Q: What chemical problem does this site pose?

A: A binder must cover a patch of aliphatic and aromatic side chains while accommodating the charged residues and loop backbone around it. The target is a DNA-binding NarL/FixJ family response regulator from the Rhizobium/Agrobacterium group, possibly just one domain of it. All structures and binding effects here are computed, not measured.

Q: The target sequence is MQINDFFYLLEKKILIMDGHEGVCDASKRQFALSGVSIIGPVASVKDVSRAVSFHEPDAVIIDIRADDCDIVEIADRLDNLKIPFVFAAISTNKRDFVREGFNLNGDVAELRKITRALFLNAVSDVIP

The starting design, an 81-residue helical minibinder, is PSEIERLEEEAIGNLFAAISRKLEHPGDPEARALYREGLELLADVMKVRKRIRAAGEPDPEAERALRRLEREARAFRRRVQ

Folding the sequences together gives this model.
Amino acid sequence: MQINDFFYLLEKKILIMDGHEGVCDASKRQFALSGVSIIGPVASVKDVSRAVSFHEPDAVIIDIRADDCDIVEIADRLDNLKIPFVFAAISTNKRDFVREGFNLNGDVAELRKITRALFLNAVSDVIP
Amino acid sequence: PSEIERLEEEAIGNLFAAISRKLEHPGDPEARALYREGLELLADVMKVRKRIRAAGEPDPEAERALRRLEREARAFRRRVQ
């Protein structure tokens, strides 16, 4: 593993909201190799809110297909807390669902897009 | 997959793509406003989807709402591309 690709993940805590398929083994392996602690997965916005308060994650990944209509509420809370987050298609299959979006599906290049968006913002730490 | 399921997937996919592009610029107030607009559309799609699946039988009003939301999702994605 090239240390420069994922060095920024060391000791990060990432909360995952996933009500369905779970994170595939390849993604779990890459997180473990990068020194990331995974919180969850949790299945509901209420459980996300509780986990955020209790664990203070460094970032959140929300399954875009989570079956919970309160996603606006959790996004607002994460914004107010300045906790970076993305919506991603969480899958055990490398199917090409959305080329312009985030996919947590076992493909390392897709994982890199997610983790760069969460932690390596081009204007990182800039608050408008 | 049924026609309704296809519409759900198309609406979700278009909104997912648009929302994800705006999340790449989290500090930009204009991008944040578009992100919130997209998120509200997604919440509406999820609400209609939940209603359709809970009904256990055809629900023409909810299906009509889904078709409208699918069109809005496509239009929104074009706006933010």
């Amino acid at each position: 593993m090239q240390i420069n690709d994922f060095f920024y993940l060391l000791e990060k805590k990432i909360l995952i909201m996933d009500g369905h398929e779970g994170v595939c083994d390849a993604s779990k392996r890459q997180f473990a190799l990068s020194g990331v602690s995974i919180i969850g997965p949790v299945a509901s916005v209420k459980d996300v809110s509780r986990a955020v308060s209790f664990h203070e994650p460094d970032a959140v990944i929300i399954d875009i297909r989570a079956d919970d209509c309160d996603i606006v509420e959790i996004a607002d809370r994460l914004d107010n807390l300045k906790i970076p987050f993305v919506f991603a298609a969480i899958s055990t299959n490398k199917r090409d669902f959305v080329r312009e979006g985030f996919n947590l599906n076992g493909d390392v290049a897709e994982l890199r897009k997610i983790t760069r968006a969460l932690f390596l913002n081009a204007v990182s730490d800039v608050i408008p | 997959p049924s026609e309704i399921e296809r519409l759900e997937e198309e609406a979700i996919g278009n909104l997912f793509a648009a929302i994800s592009r705006k999340l790449e610029h989290p500090g930009d107030p204009e991008a944040r406003a578009l992100y919130r607009e997209g998120l509200e559309l997604l919440a509406d799609v999820m609400k209609v989807r939940k209603r359709i699946r809970a009904a256990g039988e055809p629900d023409p009003e909810a299906e009509r709402a889904l078709r409208r939301l699918e069109r809005e999702a496509r239009a929104f994605r074009r706006r933010v591309q």

How do they meet?

A: In binder helix 1, F16 lies against target I64, F87, A88, A89, V98, G101 and F102. In helix 2, L39 and L42 cover target V72, F87 and I71, while R36 forms a salt bridge with target D76. Each trial alters the running best, initially this design, and only an improvement is carried forward.

Q: What happens in the first trial, F16→L/L39→F?

A: Predicted binding is reduced. Binder F16 and L39 originally share target F87, but the variant cannot be placed with confidence, so its contacts are unknown. Exchanging aromatic and aliphatic shapes may spoil the fit, though neither change can be singled out.

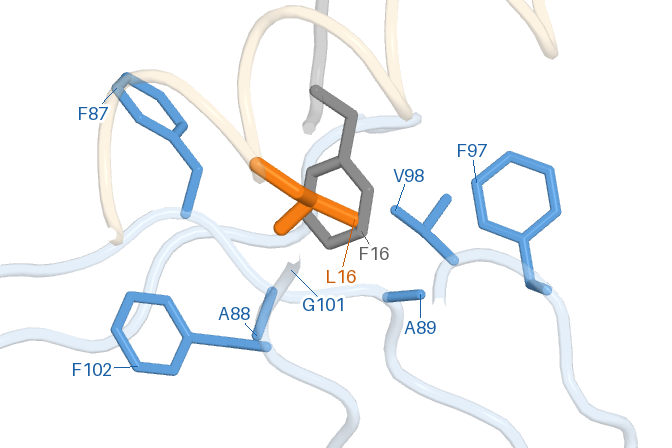
F16→L, overlaid on the earlier pose near target F87, V98 and F102, with the old side chain gray, the new one orange and target residues blue. Dashes in these pictures mark polar contacts in a single prediction; the text goes by what most predictions agree on, which may be fewer bonds.

Q: What about L39→A/A43→G, both in helix 2?

A: Predicted binding is essentially unchanged. Binder L39 gives up target V72 and F87, and position 43 loses its faint contact around target I71. The binder adopts a different pose, which may compensate.

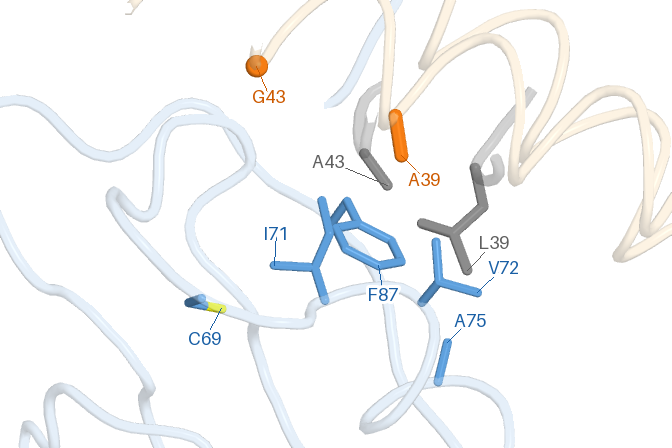
L39→A/A43→G beside target I71, V72 and F87.

Q: And A17→H/R21→P in helix 1?

A: The calculation has no clear preference. Binder A17 only grazes target E100, whereas histidine rests on target F102. Proline meets target P84 and F85, where R21 has no lasting partner. The pose shifts, and proline's usual cost to a helix may offset the added packing.

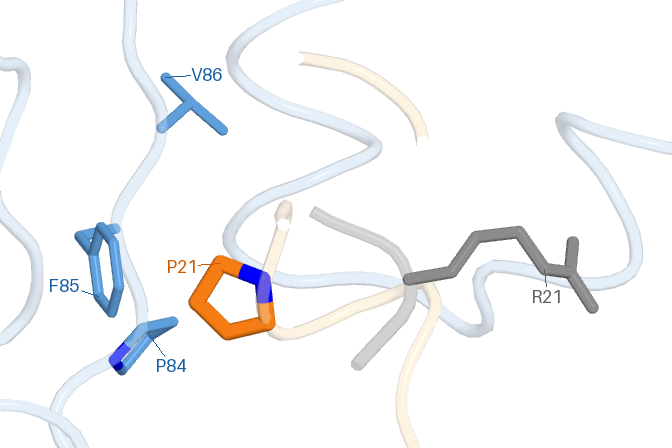
R21→P near target P84, F85 and V86, with the old binder overlaid on the new pose.

Q: How does F16→K fare?

A: Predicted binding stays about level. Lysine keeps only target F102 from the phenylalanine's broad patch. As the pose shifts, binder E9 hydrogen-bonds to the backbone of target R99, and binder L15 and L23 reach target F87 and N121, perhaps making up the loss.

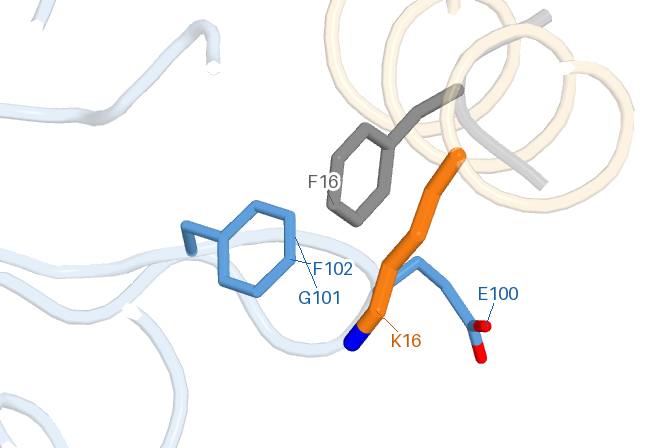
F16→K near target E100, G101 and F102, with the old binder overlaid on the new pose.

Q: What does G13→W do?

A: It is neither favored nor disfavored by the calculation. The helix 1 glycine has no stable contact, and tryptophan settles against target V98. There is evidently room for a ring, but covering this loop residue seems to add little.

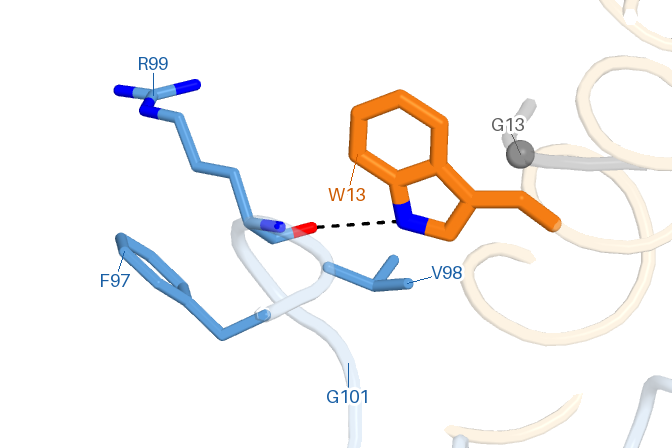
G13→W beside target F97, V98 and R99.

Q: And S20→Y?

A: Predicted binding is about the same. Serine and tyrosine both lie against target F102 from helix 1. The pose shifts, but the larger side chain gains no new partner.

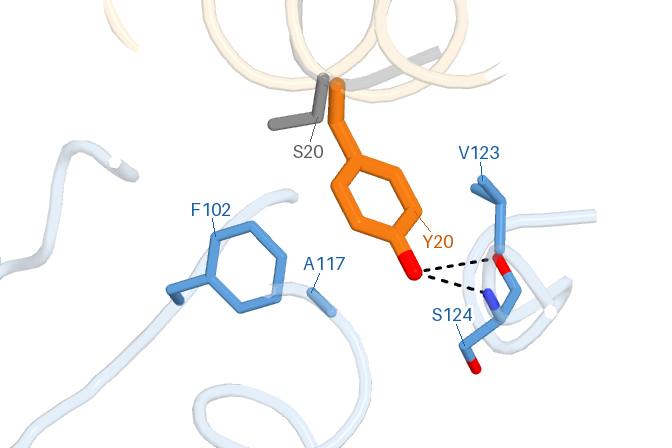
S20→Y near target F102 and V123, with the old binder overlaid on the new pose.

Q: What follows from Y35→I in helix 2?

A: There is no real change in predicted binding. The tyrosine's packing against target F85 gives way to light contact with target V126 and P128 in a shifted pose, so that aromatic pairing appears dispensable.

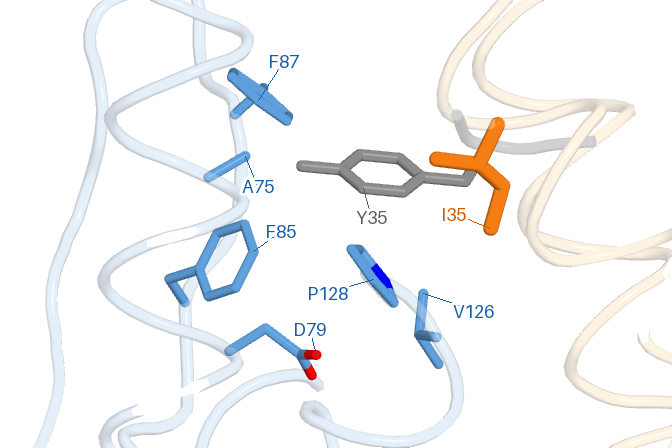
Y35→I near target F85, V126 and P128.

Q: How about R21→Q?

A: Predicted binding is effectively unchanged. Neither side chain holds a contact with the target, so removing this positive charge probably matters little to the interface.

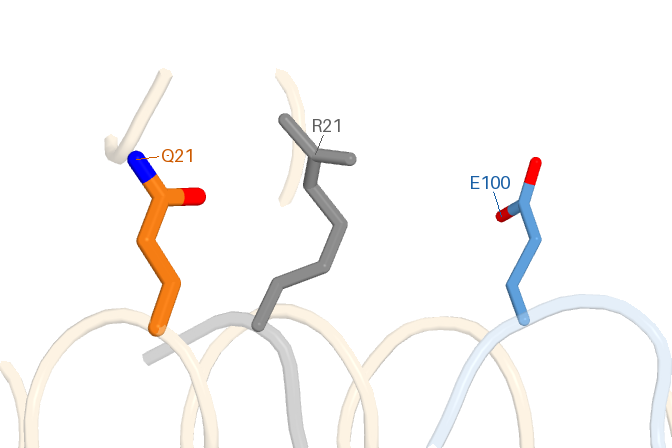
R21→Q with target E100.

Q: What comes of F16→L/R36→A?

A: The pair is disfavored by the calculation. It removes the ring on the target's hydrophobic patch and the arginine paired with target D76, and no reliable pose emerges. Both trials containing F16→L lose ground, but leucine is never tested alone, and the F16→K result shows that losing the ring need not be costly.

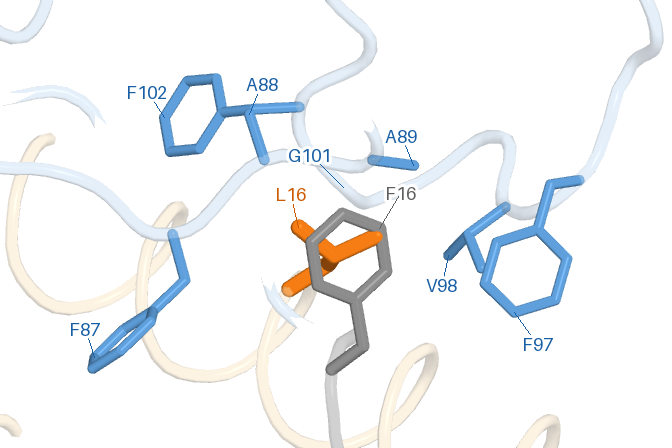
F16→L, overlaid on the earlier pose near target F87, A88 and V98.

Q: And R32→K in helix 2?

A: Predicted binding holds about steady. Binder R32 sits near the like charge of target K82, while lysine just brushes target D79. That sounds more comfortable, but the contact is probably too slight to matter.

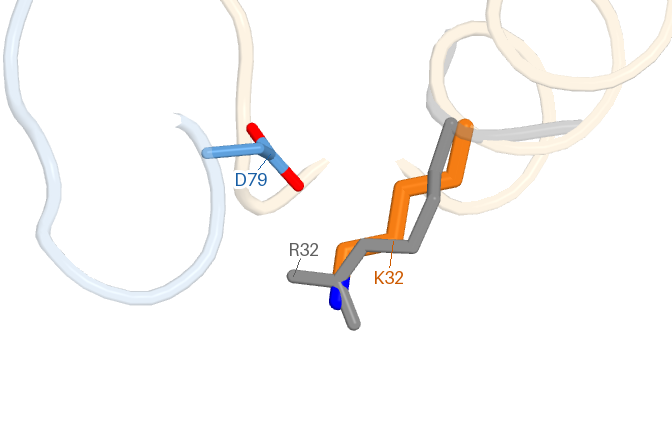
R32→K near target D79, with the old binder overlaid on the new pose.

Q: What about L23→V/P26→S?

A: The calculation rates it much like the running best. Binder L23 packs against target F85 and V86, whereas the shorter valine only skims F85, V123 and V126. In the binder's loop, position 26 trades a glancing contact with target N121 for one with K82. The pose shifts, perhaps absorbing the lost packing.

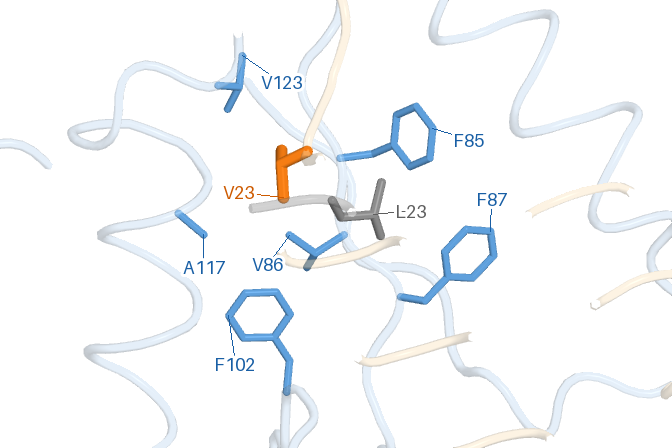
L23→V near target F85, V86 and V123.

Q: How does R21→G turn out?

A: Predicted binding is again about unchanged. Glycine, like arginine, makes no persistent contact, although binder L39 picks up target A75. With proline and glutamine also tolerated, position 21 seems permissive.

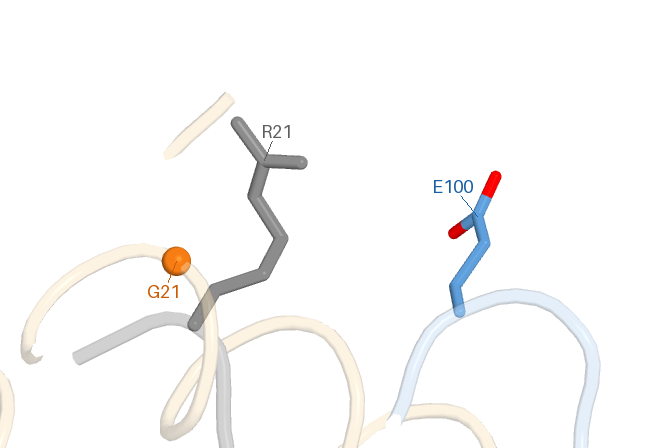
R21→G with target E100.

Q: And K22→F?

A: Predicted binding is greatly improved, and this becomes the running best. The helix 1 lysine has no steady partner, but phenylalanine packs against P128 at the target's C-terminus. Aromatic faces pair well with proline rings, which plausibly explains the gain, though an accompanying shift in pose may contribute.

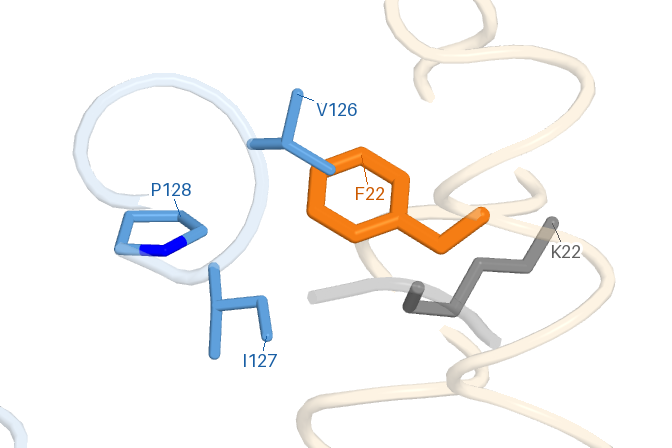
K22→F beside target V126, I127 and P128.

Q: With F22 in place, what does L15→K do?

A: It is strongly disfavored by the calculation, so L15 stays. The helix 1 leucine lightly touches target I64. Lysine packs on I64 and hydrogen-bonds to the backbone of target I64 and A66, but in a different pose. These contacts alone do not explain the loss; the rearrangement may cost more than they return.

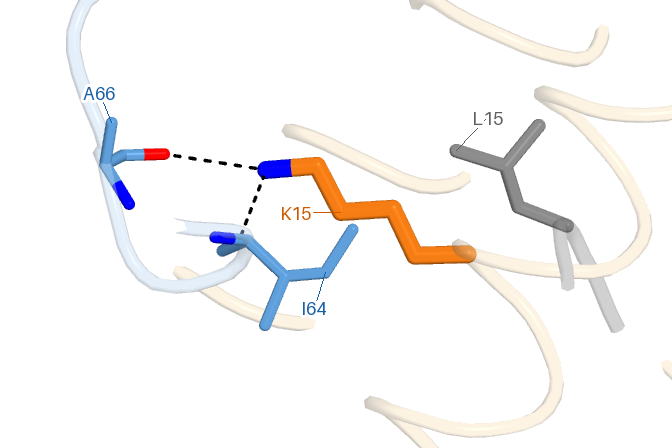
L15→K beside target I64 and A66.

Q: What about E8→A/M46→K?

A: Predicted binding is improved by a large margin, and both changes join F22 in the running best. Position 8 stays clear of the target before and after. In helix 2, M46 packs on target C69 and I71; lysine keeps I71 and hydrogen-bonds to the backbone of target I64 and A66. Its hydrocarbon stem suits the isoleucine, and its ammonium group suits backbone carbonyls. That makes K46 the likelier contributor, although no trial separates the changes.

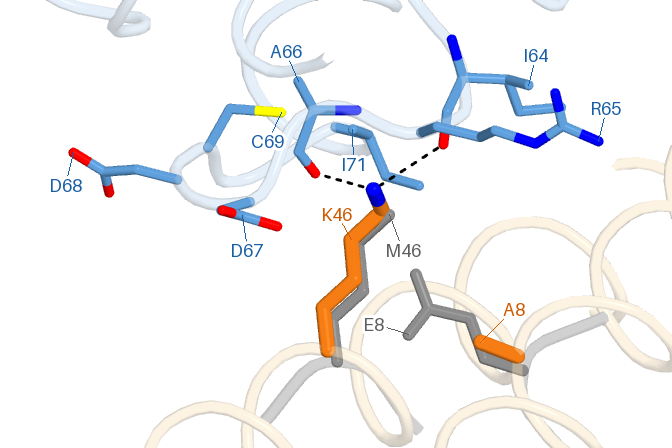
E8→A/M46→K, with target I64, A66, D67 and I71.

Q: And R32→E/A43→M?

A: Predicted binding is sharply reduced, and neither change is kept. Glutamate loses the arginine's faint contacts with target D79 and P128. Binder A43 packs on target I71, while methionine spreads over D70, I71 and V72, and binder K46 loses I71. Crowding by methionine or an acid near the target's aspartates could be responsible.

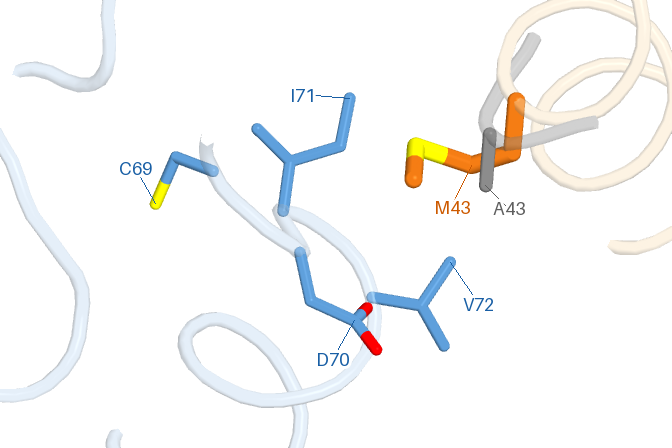
A43→M beside target D70, I71 and V72.

Q: Which design is best overall?

A: The one carrying E8→A/K22→F/M46→K, with a confidently modelled interface and predicted binding far better than the start. Its sequence is PSEIERLAEEAIGNLFAAISRFLEHPGDPEARALYREGLELLADVKKVRKRIRAAGEPDPEAERALRRLEREARAFRRRVQ

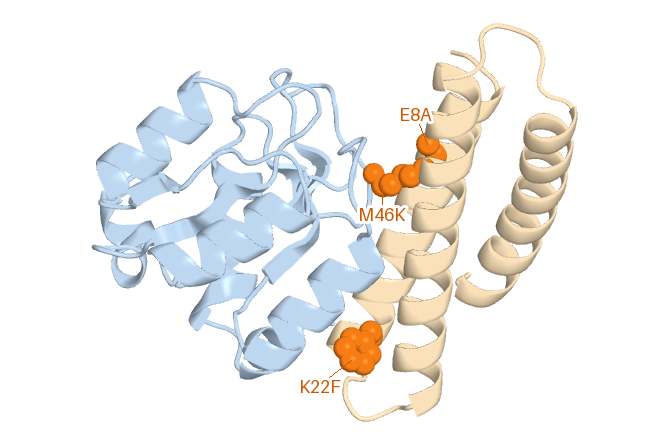
The final complex, with the target pale blue, the binder pale orange and side chains that differ from the start as orange spheres.

Q: What does this target want from a binder?

A: The predictions favor a hydrophobic center with polar contacts around it. In the final model, binder F16 covers target I64, F87, A88, V98 and G101. Binder I12, L15, L39, L42 and A43 supply aliphatic packing across target I64, I71, V72 and F87, while L23 and P26 meet target F102 and V123. Salt bridges join binder E9 to target R65, R36 to D76, and both R49 and R53 to D67, though none is tested alone.

The clearest preference is for an aromatic ring at binder position 22, against target P128. Lysine at 46, reaching the backbone of target I64 and A66, is also favored, at least alongside A8. Lysine at 15 reaches the same backbone yet is disfavored, so where the hydrogen bond comes from appears to matter.

The predictions also argue against R32→E/A43→M, and against F16→L paired with L39→F or R36→A. Extra bulk at 13 or 20 and changes at 21 bring no computed gain in the starting design.